# Reading a minibinder's interface with BetI, change by change

The starting design is a 66-residue minibinder with three helices, set against BetI, a transcriptional regulator from Roseobacteraceae. Its third helix lays a run of hydrophobic side chains on the target, and the other two add contacts alongside. All structures and outcomes here are computed predictions, with nothing measured in an experiment.

Target sequence: MTDPDSAILDAAVRIFVRYGMRRATMADIAEEAGLSRQTLYDRFGGKDGIVVASIRHLGDVTCDRVQAGWTEAPGLAARLDIYFRIAVLEVFDMLQASPDADDVLAGQGPAAQQAARDAERRKRAMIADMLRETVPDLPPDVPNRDEIAGFVTSAAAQAKYSMTDRADLTIFLATLKAATLALTRTAL

Starting binder sequence: SRRRRRRRRRLYRFLSEHFSRRGFDFEEFAAEVGIASEDALDSEDVDDDEDYQKMKNVLFLLLLIS

Predicted starting complex, target first:
Amino acid sequence: MTDPDSAILDAAVRIFVRYGMRRATMADIAEEAGLSRQTLYDRFGGKDGIVVASIRHLGDVTCDRVQAGWTEAPGLAARLDIYFRIAVLEVFDMLQASPDADDVLAGQGPAAQQAARDAERRKRAMIADMLRETVPDLPPDVPNRDEIAGFVTSAAAQAKYSMTDRADLTIFLATLKAATLALTRTAL
Amino acid sequence: SRRRRRRRRRLYRFLSEHFSRRGFDFEEFAAEVGIASEDALDSEDVDDDEDYQKMKNVLFLLLLIS
Repeated sequence: MTDPDSAILDAAVRIFVRYGMRRATMADIAEEAGLSRQTLYDRFGGKDGIVVASIRHLGDVTCDRVQAGWTEAPGLAARLDIYFRIAVLEVFDMLQASPDADDVLAGQGPAAQQAARDAERRKRAMIADMLRETVPDLPPDVPNRDEIAGFVTSAAAQAKYSMTDRADLTIFLATLKAATLALTRTAL
Repeated sequence: SRRRRRRRRRLYRFLSEHFSRRGFDFEEFAAEVGIASEDALDSEDVDDDEDYQKMKNVLFLLLLIS
């Protein structure tokens, strides 16, 4: 399906790259998209609306890549490997490529903070759904699938920001995987 | 400086590999946004700081969606 906003949001992303998200203006984006400022304002409500829409536009790629990988991997163990590779290790590598990345993320306004929370909610929901598929008989003495998903995604997300050694992160993720398999009574 | 060029080249290569793993052509995108190609990074005409900042903006956007 062609999203009628896709070309506009592609233009916005180019402007965010050229000038930075903070410095970019509605006028810059309008000129790049070939539209009036009023048209953009009417459609997105302002710059924060375009920021959120642009991040949503870009962010579906990560979850889509994970879900695409899962079609070839029917079991929980293999699906966790794919999730950790795409959603954690690739992001860790991005963080290591720029020593300023944490400062840039911390200095962003409400729109960027909202986008980050939305991304975490999407990852948690995706893992919970995956657990419903791969663990049909969850033991009654363990947390429910949503709670397990929250633990897995939160622990993995924190690890990529707190660790400096890729080997240590890999060991952490292997341990998290093993713990999740044990908790759900899934064979290694 | 030589240190700035090395850091810029390293980030360019990282982004190029990252896009390639996702099936996207970073050189094509870079041209659209005015980031000099890897071959041109040794040219006197390239603004090292400006290109580096644009590549950091790309990295920032990728981090937001991760």

The binder's second and third helices meet around target Val17, while its first and third meet around target Met94. Each mutant is compared with the reference, meaning the best design so far.

## Phe60 to Ile

Binder Phe60, in the third helix, touches target Met21, Val104, Leu105 and Gln108. Is changing it to Ile likely to hurt the interaction?

No, it is predicted to help, and Ile60 enters the reference. It keeps Val104 and Gln108, while binder Leu64 gains target Ala112. A smaller hydrophobic group may let the helix settle more comfortably.

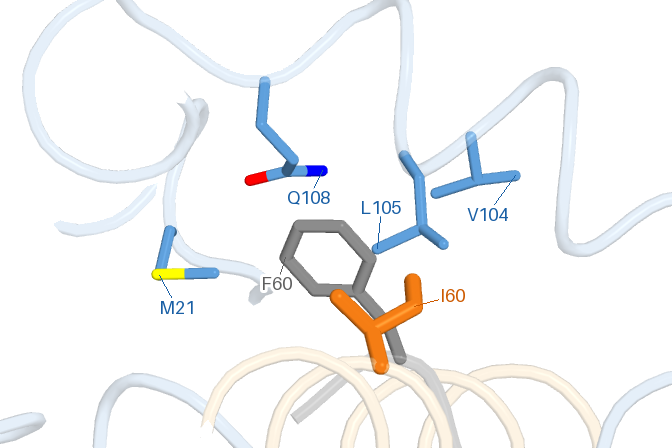
Phe60 to Ile, with the old side chain gray, the new one orange, and target Met21, Val104, Leu105 and Gln108 blue. The close-ups each come from a single predicted structure, whose polar contacts are dashed; the text follows the consensus of the predictions, so the two can differ.

## Val33 to Thr

In the second helix, binder Val33 rests against target Arg14 and Val17. Would swapping the reference for the Thr33 mutant improve binding?

No, the prediction is a large setback, and Val33 stays. The mutant has no reliable placement on the target. Thr is about the size of Val, so the likely trouble is a hydroxyl in a hydrophobic contact.

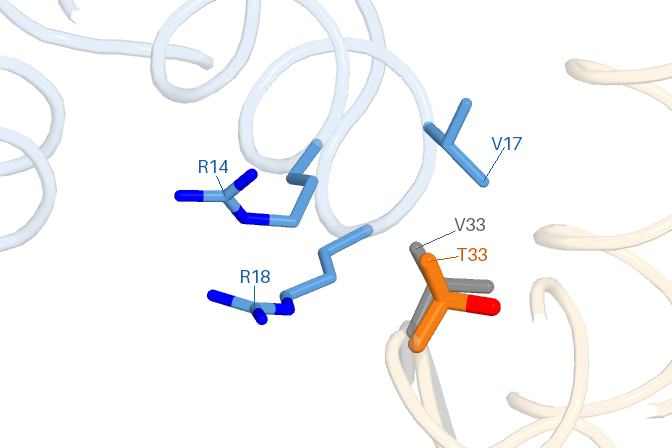
Val33 to Thr, laid onto the reference pose beside target Arg14, Val17 and Arg18.

## Leu63 to Ile

Binder Leu63, in the third helix, contacts target Met94, Leu95 and Leu105. Gain, loss or no change from making it Ile?

Essentially no change is predicted, so the reference stands. Ile63 holds Met94 and Leu95 but lets go of Leu105, suggesting that this patch accepts either hydrophobic shape.

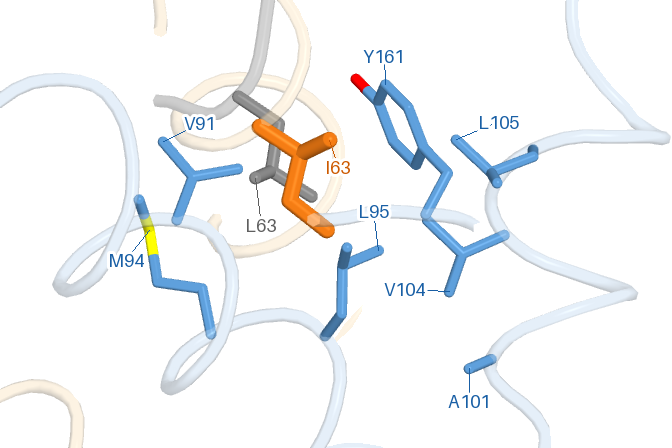
Leu63 to Ile among target residues including Met94, Leu95 and Leu105.

## Ile65 to Lys

At the end of the third helix, binder Ile65 touches target Leu58 and Val61, with a backbone-to-backbone hydrogen bond to the latter. In your assessment, does Lys here damage binding?

It does: predicted binding suffers badly, and the change is dropped. No dependable bound arrangement emerges, probably because burying a charge against these nonpolar residues is costly.

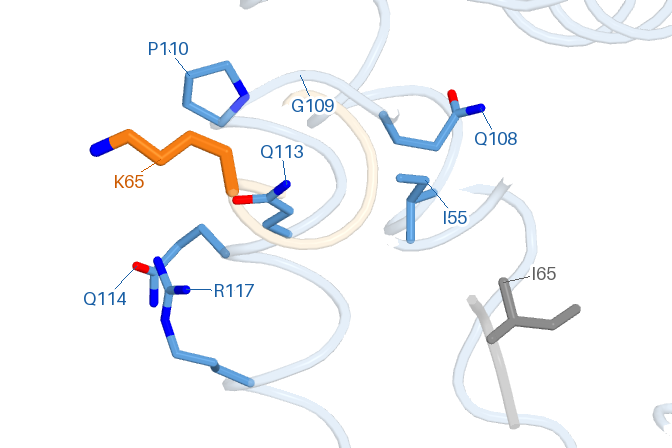
Ile65 to Lys, laid onto the reference pose near target Ile55, Gln108, Gln113 and Arg117.

## Arg22 to Met

Binder Arg22, in the first helix, forms a salt bridge with target Glu90 and lies against the like-charged target Arg65. Do you think Met pushes affinity up or down?

Up, by prediction, and Met22 is carried forward. It packs against target Val61 and Arg65, while binder Arg21 takes over the bridge to Glu90. A neutral chain plausibly suits this spot better, although Arg21 now sits near Arg65, so some repulsion may remain.

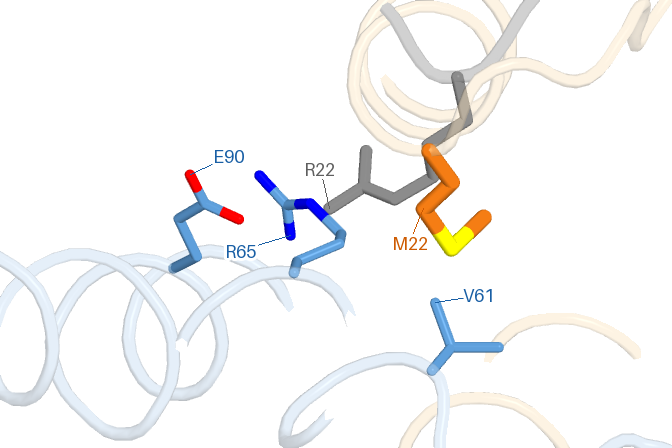
Arg22 to Met beside target Val61, Arg65 and Glu90.

## Leu63 to Ile and Ile65 to Ala

In the current reference, binder Leu63 touches target Met94, Leu95 and Leu105, and binder Ile65 touches target Ile55 and Leu58. Does changing them to Ile and Ala, respectively, weaken binding?

No, it strengthens modelled binding, and both changes join the reference. Ile63 meets target Val91, Met94, Leu95 and Val104, and Ala65 keeps Ile55 and Leu58. Binder His18, Phe24 and Glu32 gain target Glu90, Val61 and Arg14, respectively, while binder Leu64 loses target Met21 and Ala112.

Less bulk at position 65 may let the binder reseat. However, Ala65 is not tested alone, so the credit belongs to the pair.

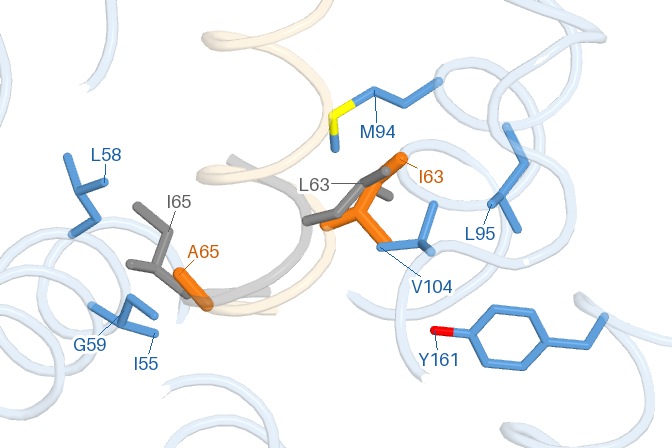
Leu63 to Ile and Ile65 to Ala, with target Ile55, Leu58, Met94, Leu95 and Val104.

## His18 to Gln and Lys56 to Gln

Binder His18, in the first helix, lies against target Glu90 and Met94. Binder Lys56, in the third, grazes target Ser98 and Asp100. Is Gln at both positions likely to hurt?

No, the predicted interaction stays about the same, and neither change is kept. Gln18 only brushes the old partners, and Gln56 brushes Ser98. Binder Ile60 gains target Ala101 and Leu105, and binder Ile63 also reaches Leu105. Meanwhile, binder Arg21 loses its charge interactions with target Glu90 and Arg65, and binder Leu64 loses target Gln108. These shifts may cancel out.

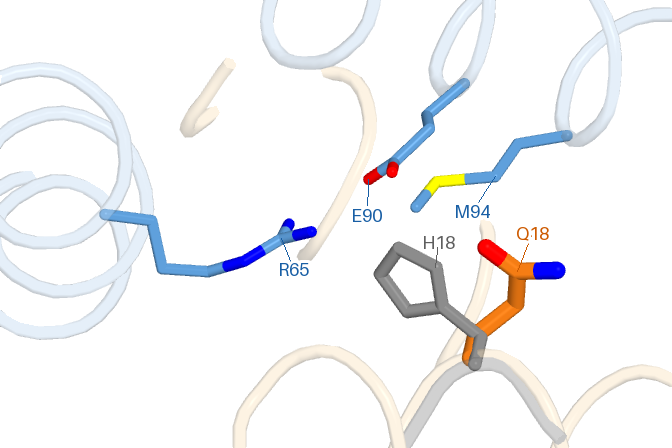
His18 to Gln beside target Arg65, Glu90 and Met94.

## His18 to Gln alone

Binder His18 again starts against target Glu90 and Met94. Would a mutant carrying only Gln18 improve on the reference?

No, it computes as a lateral move, and His18 stays. Gln18 keeps Met94, while binder Arg21 loses both its bridge to Glu90 and its closeness to target Arg65. Shedding an attraction along with a repulsion may leave little net effect.

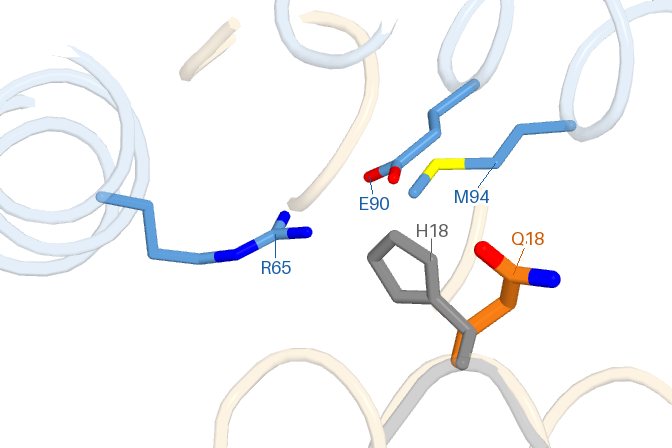
His18 to Gln, with target Arg65, Glu90 and Met94 drawn.

## Ala65 to Glu

Binder Ala65 sits against target Ile55 and Leu58. Gain, loss or no change from Glu?

A large predicted loss, so Ala65 remains. The mutant cannot be placed with confidence. Since Lys also fares badly here, the site probably disfavors a long side chain with a charge of either sign.

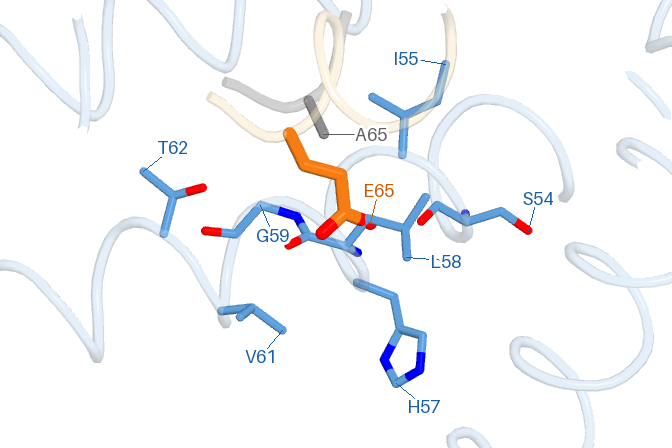
Ala65 to Glu, laid onto the reference pose near target Ile55, Leu58, Val61 and Thr62.

## Arg21 to Leu

Binder Arg21, in the first helix, bridges to target Glu90. Its backbone hydrogen-bonds to target Arg65, whose positive charge lies near its own. Would you judge that Leu damages binding?

It doesn't: predicted binding is stable, and the reference is unchanged. Leu21 keeps the backbone bond and drops both charge interactions, so the salt bridge appears dispensable.

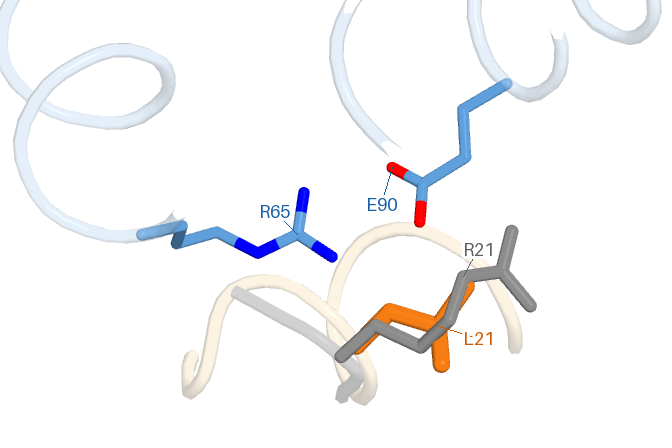
Arg21 to Leu beside target Arg65 and Glu90.

## Asp39 to Glu

Binder Asp39 lies in a loop and makes no lasting contact with the target. In your opinion, does Glu move affinity up or down?

Neither direction, the prediction suggests, and Asp39 stays. Glu39 finds no steady partner either, as one might expect when the same charge is extended slightly at a site away from the interface.

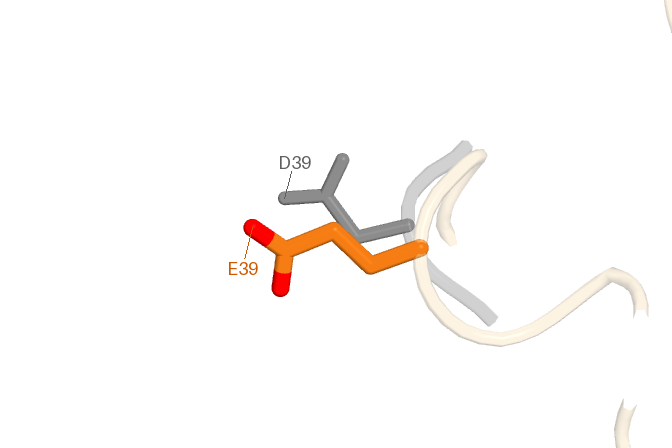
Asp39 to Glu, with no target residue near enough to draw.

## His18 to Gln and Arg21 to Leu

Both binder residues contact target Glu90, with His18 also touching target Met94 and Arg21 bonding to target Arg65. Does introducing Gln18 and Leu21 together weaken binding?

No, modelled binding looks unaffected, and the reference holds. Gln18 skims Glu90 and Met94, while Leu21 retains the backbone bond to Arg65. Close engagement of Glu90 therefore seems to contribute little.

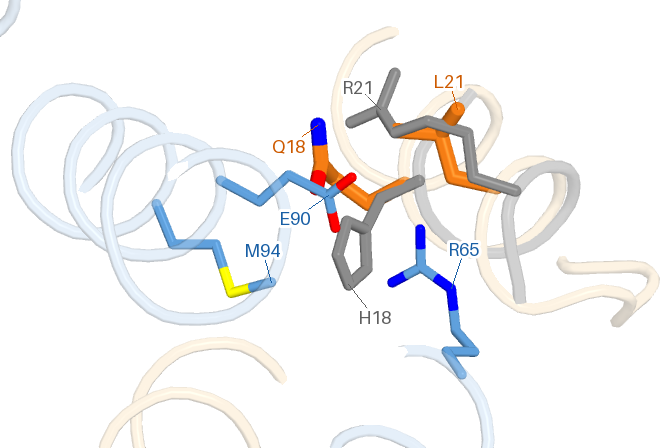
His18 to Gln and Arg21 to Leu near target Arg65, Glu90 and Met94.

## Lys56 to Gln alone

Binder Lys56 makes only glancing contact with Ser98 and Asp100 in a target loop. Is Gln by itself likely to hurt the interaction?

No, the interaction is expected to stay much the same, and Lys56 is retained. Gln56 hydrogen-bonds to Ser98. Binder Ile60 again gains target Ala101 and Leu105, binder Ile63 gains Leu105, and binder Leu64 loses target Gln108. The new hydrogen bond may be worth little more than the bonds to water it would replace.

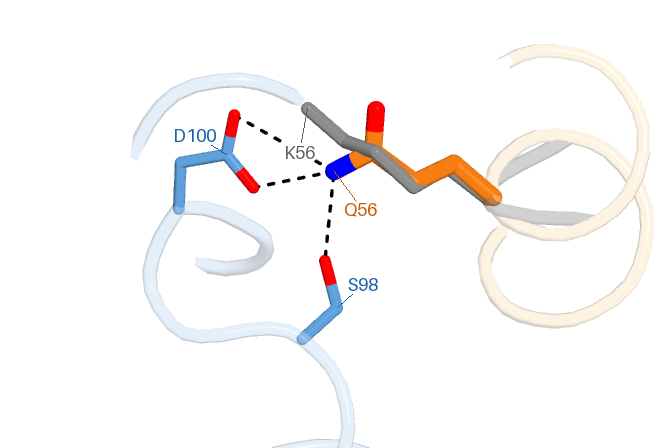
Lys56 to Gln beside target Ser98 and Asp100.

## Glu17 to Arg and Lys56 to Gln

Binder Glu17, in the first helix, has no steady target partner, while binder Lys56 lightly touches target Ser98 and Asp100. Would trading the reference for a mutant with Arg17 and Gln56 improve binding?

No, the prediction is a sideways step, and neither change is adopted. Arg17 also lacks a steady partner, and Gln56 hydrogen-bonds to both Ser98 and Asp100. Binder Ile60, Ile63 and Leu64 shift contacts as they do with Gln56 alone. Extra polar bonds to this loop seem to earn little.

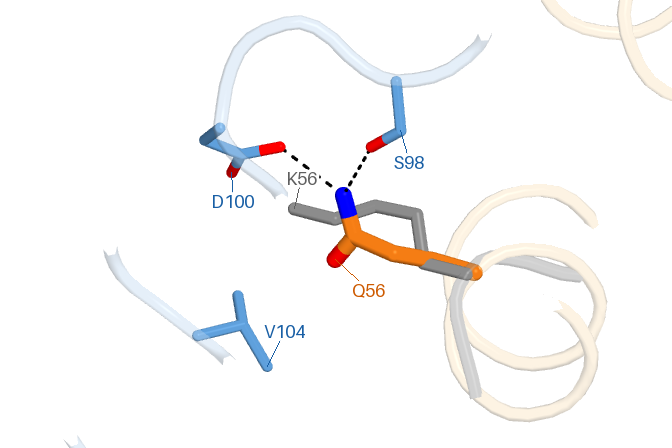
Lys56 to Gln with target Ser98, Asp100 and Val104.

## Leu61 to Lys

Binder Leu61, in the third helix, nestles against target Phe16 and Met21. Gain, loss or no change from Lys?

A steep loss in predicted binding, so Leu61 stays. The mutant yields no trustworthy bound structure. The likely reason is that Phe16 and Met21 poorly compensate a charged amine for the water it must shed.

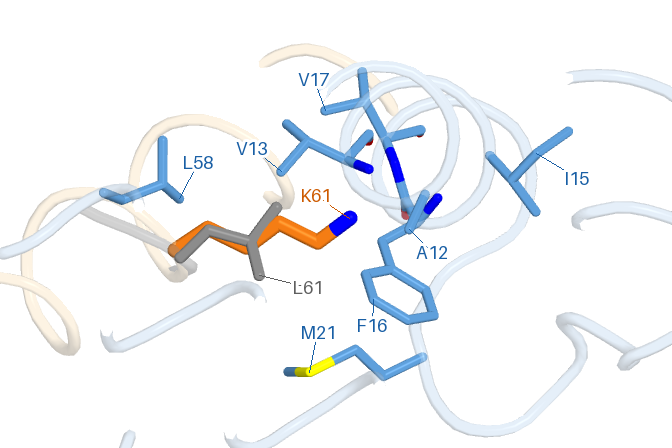
Leu61 to Lys, laid onto the reference pose near target Val13, Phe16, Val17 and Met21.

## Leu59 to Ala

Binder Leu59, also in the third helix, touches target Met94, Ala97 and Ser98. By your assessment, does trimming it to Ala damage binding?

It doesn't: computed binding holds steady, and the reference keeps Leu59. Ala59 retains only Met94, but binder Leu11 picks up target Ala97, which may offset the lost packing.

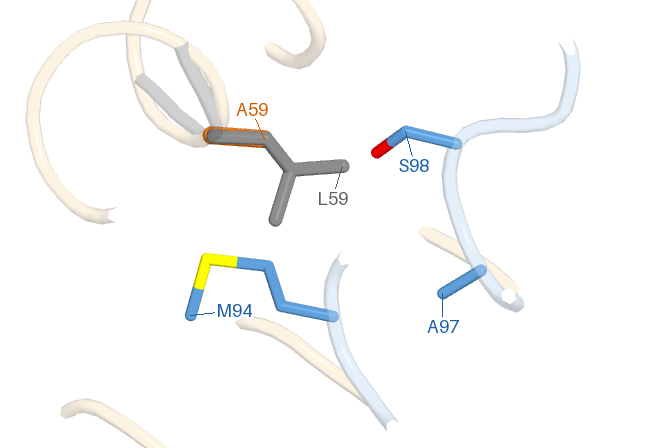
Leu59 to Ala beside target Met94, Ala97 and Ser98.

## The resulting design and what BetI wants

The best design combines Arg22 to Met, Phe60 to Ile, Leu63 to Ile and Ile65 to Ala. It is predicted to bind far better than the starting design, and its interface is modelled with confidence.

Final binder sequence: SRRRRRRRRRLYRFLSEHFSRMGFDFEEFAAEVGIASEDALDSEDVDDDEDYQKMKNVLILLILAS

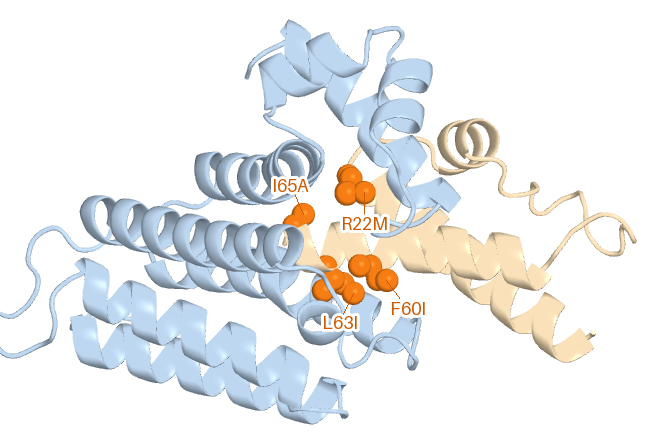
The whole final complex, with the target pale blue, the binder pale orange and the side chains that differ from the start as orange spheres.

The predictions favor a hydrophobic third helix with well-fitted side chains. Binder Leu61 covers target Phe16 and Met21, binder Ile63 meets the patch around target Met94 and Leu95, and binder Ala65 faces target Ile55 and Leu58. Ile63 and Ala65 are favored as a pair, and more bulk is not always better, since Ile outperforms Phe at binder position 60.

On the other helices, the predictions favor nonpolar Val33 against target Arg14 and Val17, and neutral Met22 against target Val61 and Arg65. Binder Phe29, Asn57 and Val58 also surround target Val17, and binder Phe14 and Leu62 cover target Met94, though no mutant tests them.

Binder positions 17, 18, 21, 39, 56 and 59 tolerate the changes tried, without predicted benefit. What the predictions warn against is polarity in the main hydrophobic contacts: a hydroxyl at binder position 33, Lys at 61, or a charge of either sign at 65.